Recognition of a cyclophilin TM1367-like domain by a nanobody

The surface that this nanobody covers on its target, a cyclophilin TM1367-like domain-containing protein, combines an exposed strand edge, a proline-rich patch and an acidic loop.

Target sequence: MKIRIKFPIGSIEGELNDSDTAKAIYESLPIKARANTWGKEIYFGIPVFKDEENAEAIVNLGDIGYWPPGHALCLFFGPTPVSKGNEIRPASPVNIVGKFNVDLNLLEKVTDGMDITIEKA

Starting nanobody: EVQLLESGGGEVQPGGSLRLSCAASGFTGDYEWESWYRQAPGKQREWVSTIRSDGKTYYAESVKGRFTISRDNAKNTLYLQMSSLRAEDTAVYYCAKSVAFTTGGTIEVMDYWGQGTLVTVKP

All structures and binding changes here are computed predictions, not measurements. Numbering is sequential along each chain and follows no antibody scheme.

Initially, the binder's CDR3 pairs with the target backbone around Lys32, CDR1 lies over target Pro47 and Phe49, and CDR2 meets target Asp51, Pro68 and Pro69. Each mutant is made from and compared with the reference, the best design so far.

1. Arginine in place of binder Tyr58, with tyrosine in place of Ile107, likely diminishes binding, according to the model. In CDR2, Arg58 gains a salt bridge to target Asp51 and keeps target Pro69, but leaves Pro68. In CDR3, Tyr107 reproduces the isoleucine's contacts. The loss of an aromatic ring against proline may be the cost, although the substitutions are not separated.

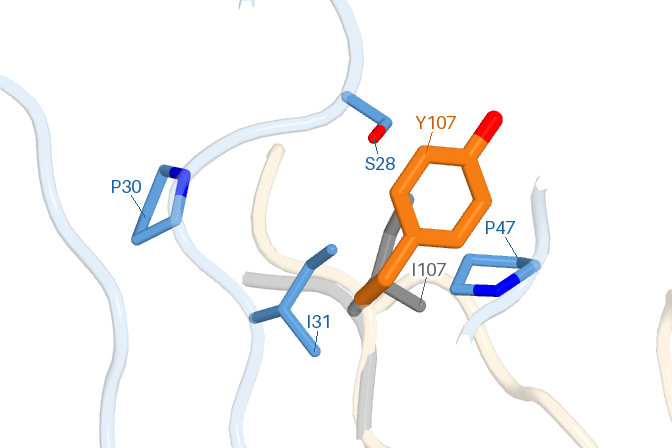
Tyrosine in place of binder Ile107 beside target Ser28, Pro30 and Pro47, with the old side chain gray, the new one orange and the target blue. In every panel, a dashed line is a polar contact in that particular model; only those that persist from model to model count as bonds in the text.

2. Threonine in place of binder Trp33, compared with the reference, produces much looser predicted binding. The CDR1 tryptophan rests against target Gly45, Phe49 and His71 and hydrogen-bonds to the Gly70 backbone. The mutant cannot be placed reliably, so its contacts are unknown. In this sequence, possibly, nothing else is available to hold that patch.

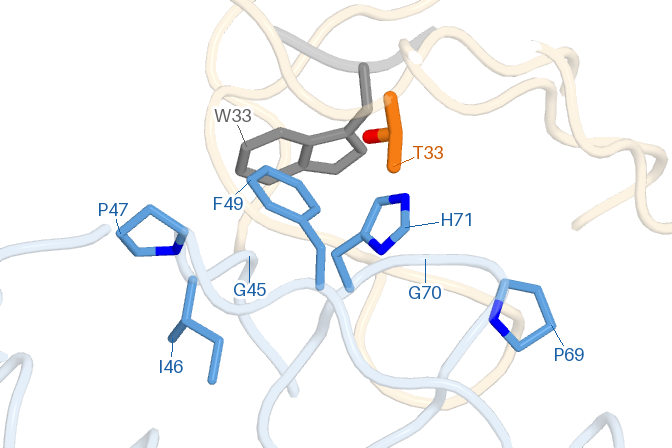
Threonine in place of binder Trp33, overlaid on the reference pose near target Gly45, Phe49, Gly70 and His71.

3. For valine in place of binder Tyr31, glutamate in place of Tyr58 and threonine in place of Ile107, the predicted change in binding is a large decrease. In the reference, these positions cover target Pro47, Phe49, Pro68 and Pro69, among others. No dependable pose emerges for the mutant. Reduced nonpolar surface across the CDRs is a plausible cause.

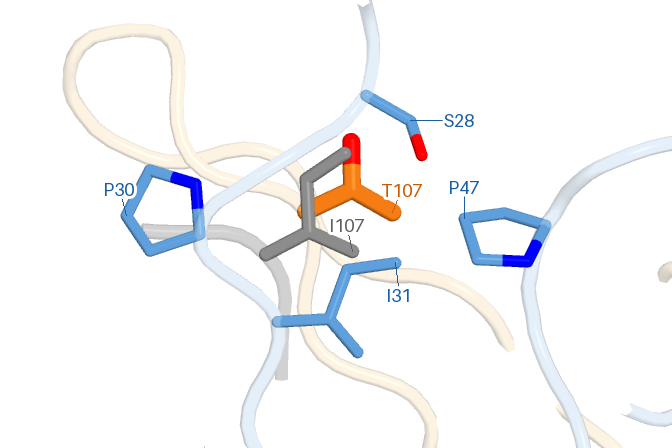
Threonine in place of binder Ile107, overlaid on the reference pose near target Ser28, Pro30 and Pro47.

4. With threonine in place of binder Tyr58, proline in place of Gly105 and aspartate in place of Val109, the mutant is predicted to bind far more weakly than the reference. Binder Val109 pairs with the backbone of target Lys32 and touches target Gly45, while binder Gly105 only grazes target Pro30. The mutant's placement is uncertain. A buried charge, a constrained CDR3 or the missing tyrosine ring could each contribute.

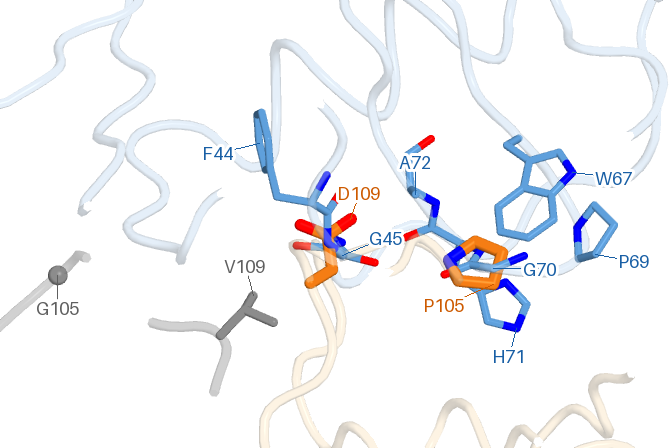
Aspartate in place of binder Val109 and proline in place of Gly105, overlaid on the reference pose with target Gly45, Ile46 and Gly70.

5. All told, arginine in place of binder Ser98, serine in place of Gly105 and isoleucine in place of Thr106 give a mutant predicted to bind more strongly. It becomes the reference. Ser98 has no lasting contact, whereas the longer Arg98 hydrogen-bonds to the backbone of target Gly70. The other substituted CDR3 positions lose their contacts around target Pro30, and binder Trp47 gains target Ala91 and Ser92. The new hydrogen bond may help, but this mutant cannot apportion the credit.

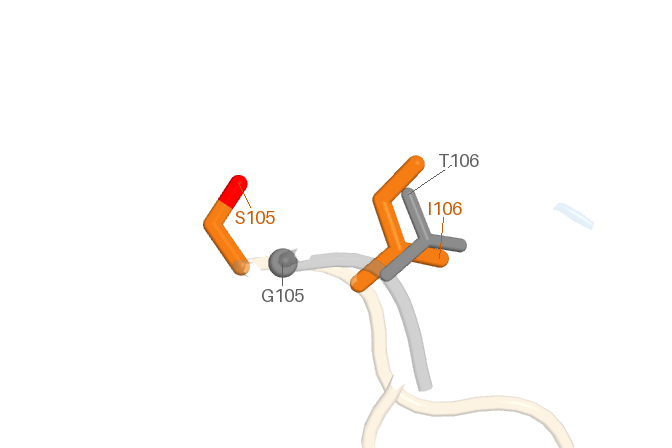
Isoleucine in place of binder Thr106 and serine in place of Gly105, with the earlier binder overlaid on the mutant's pose and no target residue near enough to draw.

6. From what the model says, serine in place of binder Lys56 likely diminishes binding greatly. In the reference, this CDR2 lysine forms a salt bridge with target Glu52; serine makes no persistent contact. Binder Arg52 also loses its hydrogen bond to the backbone of target Lys50. A long, positive side chain appears to suit the acidic loop.

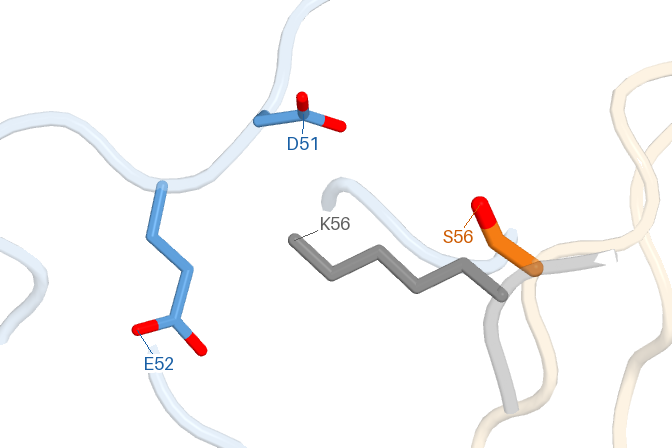
Serine in place of binder Lys56 beside target Asp51 and Glu52.

7. Leucine in place of binder Arg98, compared with the reference, produces looser predicted binding. Leucine lies against target Gly45, but its side chain cannot donate the hydrogen bond to target Gly70. Binder Ile107 regains backbone pairing with target Pro30 and Lys32, evidently without compensating. Bulk alone seems insufficient at position 98.

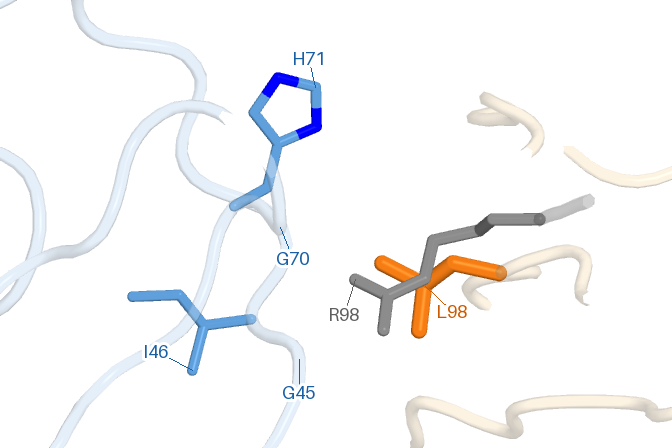
Leucine in place of binder Arg98 beside target Gly45, Gly70 and His71.

8. For histidine in place of binder Arg52, asparagine in place of Lys56 and leucine in place of Ile107, the computed change in binding is a decrease. His52 hydrogen-bonds to the backbone of target Pro68 and Pro69, and Leu107 still meets target Pro47, but the salt bridges to target Asp51 and Glu52 disappear. Lost charge pairing is a likely cause, though the contacts do not clearly explain why the penalty is milder than for serine at 56 alone.

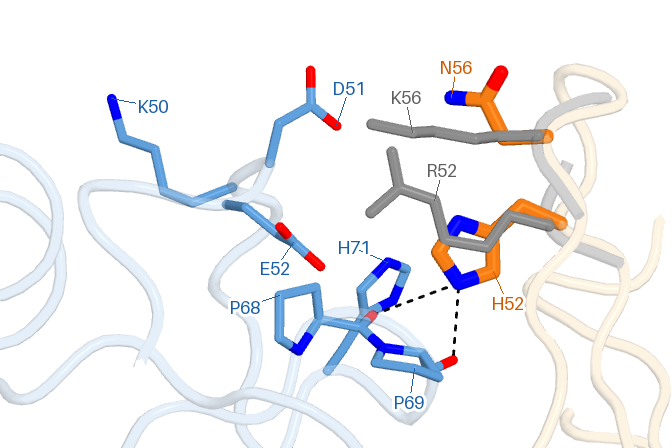
Histidine in place of binder Arg52 and asparagine in place of Lys56 near target Asp51, Glu52, Pro68 and Pro69.

9. Set against the reference, the mutant with serine in place of binder Arg52 and phenylalanine in place of Tyr58 is predicted to bind much more weakly. Ser52 hydrogen-bonds to target His71 but gives up the arginine's links to target Lys50, Asp51 and Pro68. Phe58 lacks the hydroxyl that bonds to target Glu52 and retains only target Pro69. Together they probably release CDR2 from the acidic loop.

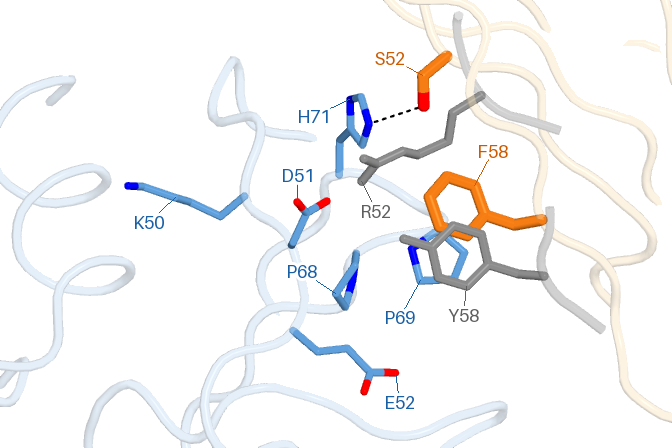
Serine in place of binder Arg52 and phenylalanine in place of Tyr58 near target Asp51, Glu52, Pro69 and His71.

10. Overall, arginine in place of binder Tyr58, now alone, gives a mutant expected to bind more weakly. It forms a salt bridge with target Asp51, as in the first mutant, while losing target Glu52 and Pro68. With binder Arg52 and Lys56 already serving the acidic loop, further positive charge seems worth less than the tyrosine's ring and hydroxyl.

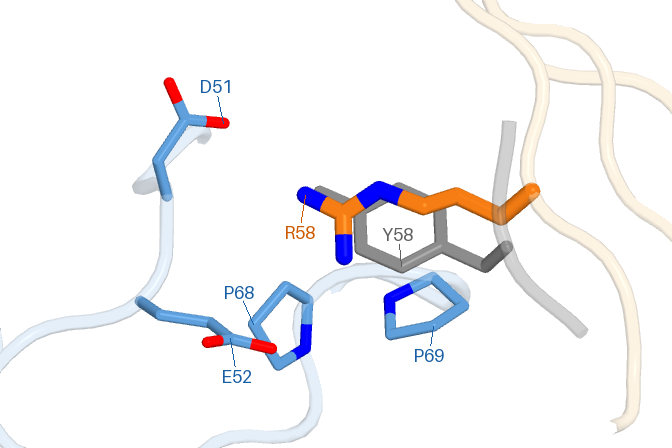
Arginine in place of binder Tyr58 beside target Asp51, Glu52, Pro68 and Pro69.

11. The model indicates that glutamine in place of binder Trp33, with glutamate in place of both Lys56 and Ile107, likely diminishes binding sharply. Gln33 preserves the hydrogen bond to target Gly70, and Glu107 keeps target Pro47 while pairing with the strand edge. Glu56 loses the salt bridge to target Glu52. Charge reversal beside an acidic loop is the readiest explanation, though it is not isolated.

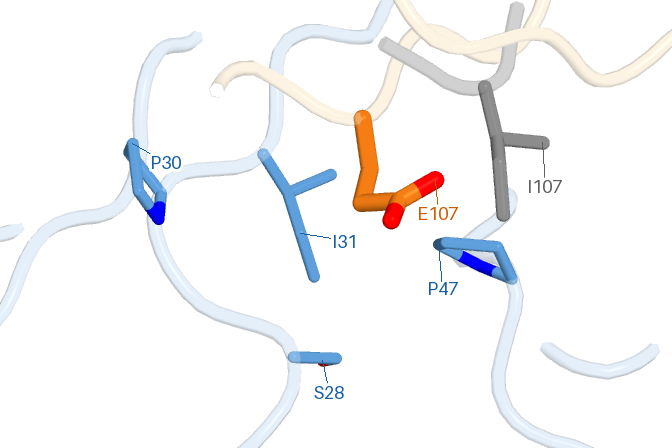
Glutamate in place of binder Ile107 beside target Ser28, Pro30 and Pro47.

12. Serine in place of binder Arg98, a return to the starting residue, produces looser modelled binding than the reference. The hydrogen bond to target Gly70 vanishes, and serine finds no stable partner. Because binder Ser105 and Ile106 remain, this reversal supports a contribution from the arginine itself to the fifth mutant's gain.

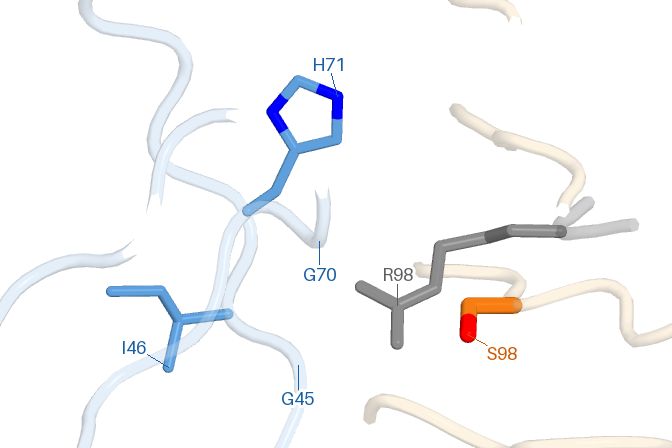
Serine in place of binder Arg98 beside target Gly45, Gly70 and His71.

13. For serine in place of binder Trp33, the predicted change in binding is an increase, and the mutant becomes the reference. The tryptophan's contact with target Gly70 gives way to a hydrogen bond and packing with target His71. Binder Glu32 also reaches that histidine, and binder Arg98 settles against target Gly45. The contrast with threonine in the second mutant may reflect context: with Arg98 holding this patch, the large ring could be dispensable. A difference between serine and threonine themselves is not excluded.

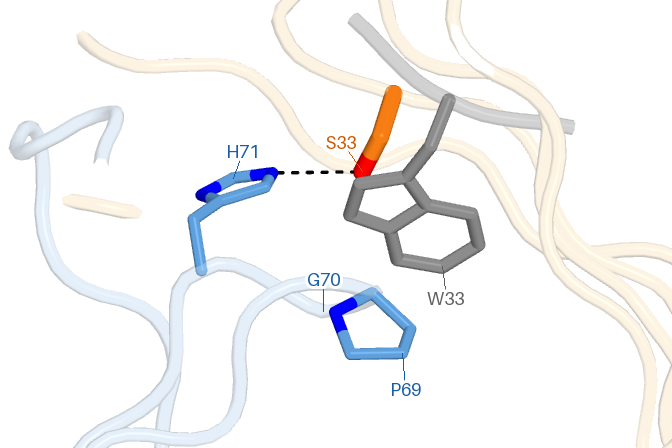
Serine in place of binder Trp33 beside target Pro69, Gly70 and His71.

14. With aspartate in place of binder Glu32 and arginine in place of Ser53, the mutant is predicted to bind more tightly than the reference, and both are carried forward. The shorter Asp32 in CDR1 keeps target Phe49 but leaves His71. In CDR2, Ser53 only brushes target Phe49, and Arg53 has no consistent partner. These contacts do not explain the gain.

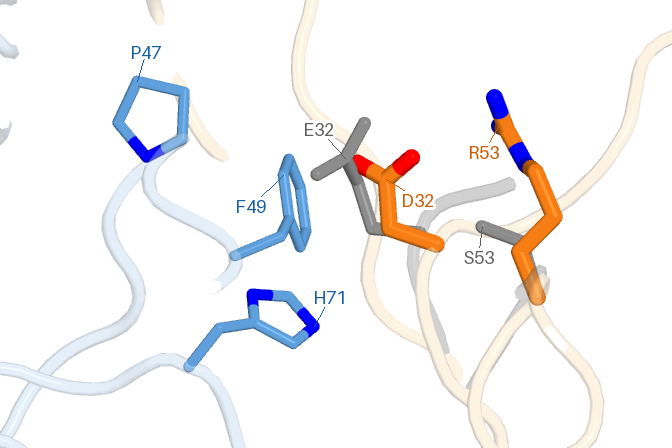
Aspartate in place of binder Glu32 and arginine in place of Ser53 near target Pro47, Phe49 and His71.

15. All told, serine in place of binder Asp30 gives a mutant predicted to bind about as well as the reference, which is retained. Neither side chain at this CDR1 position engages the target steadily, so the charge there presumably matters little.

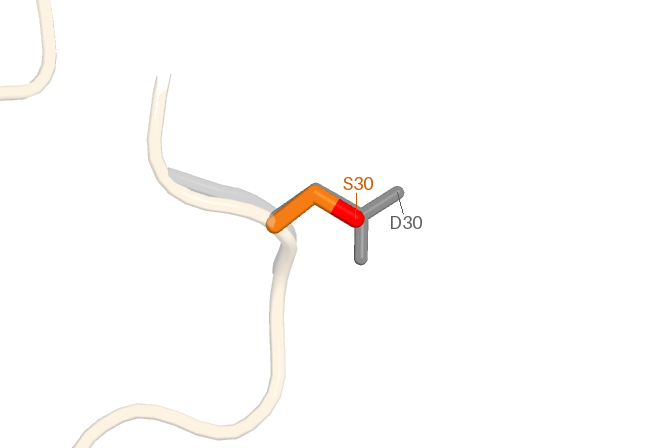
Serine in place of binder Asp30, with no target residue near enough to draw.

The best design is the fourteenth mutant, predicted to bind far better than the starting nanobody, with a confidently modelled interface. It carries Asp32, Ser33, Arg53, Arg98, Ser105 and Ile106.

Final sequence: EVQLLESGGGEVQPGGSLRLSCAASGFTGDYDSESWYRQAPGKQREWVSTIRRDGKTYYAESVKGRFTISRDNAKNTLYLQMSSLRAEDTAVYYCAKRVAFTTGSIIEVMDYWGQGTLVTVKP

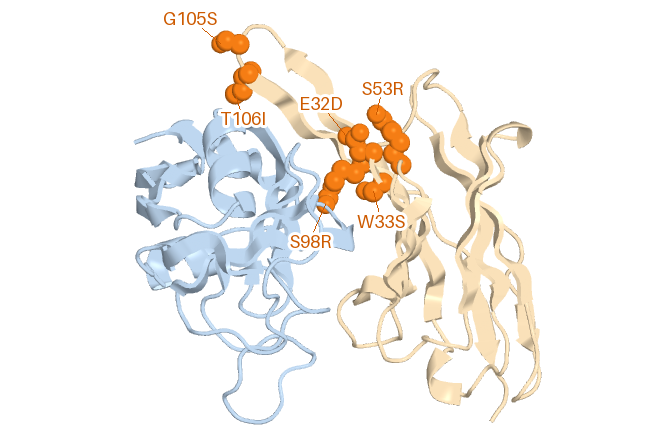
The final complex, with the target pale blue, the binder pale orange and side chains that differ from the start as orange spheres.

The predictions favor long, positive side chains at binder positions 52 and 56, facing target Asp51 and Glu52, and tyrosine at 58 against target Pro68 and Pro69. They favor arginine at binder 98, where it reaches the backbone of target Gly70, and, in its company, a small serine at 33 bonded to target His71.

In the final model, binder Ile107 and Val109 pair with the backbone of target Lys32 while presenting nonpolar side chains to target Pro47, Gly45 and Ile46. Binder Ile106 lies along the same strand, and binder Glu108 forms a salt bridge with target Arg34. Framework Gln44 and Trp47, never varied, cover target Trp38 and Trp67 respectively.

The predictions disfavor removing or reversing the positive charges facing the acidic loop, trading the tyrosine at 58 for another salt bridge, and placing leucine or serine at 98. Threonine at 33 fares poorly in the starting sequence. Polar or acidic side chains at 107 and 109 also warrant caution, though that evidence comes only from combined substitutions.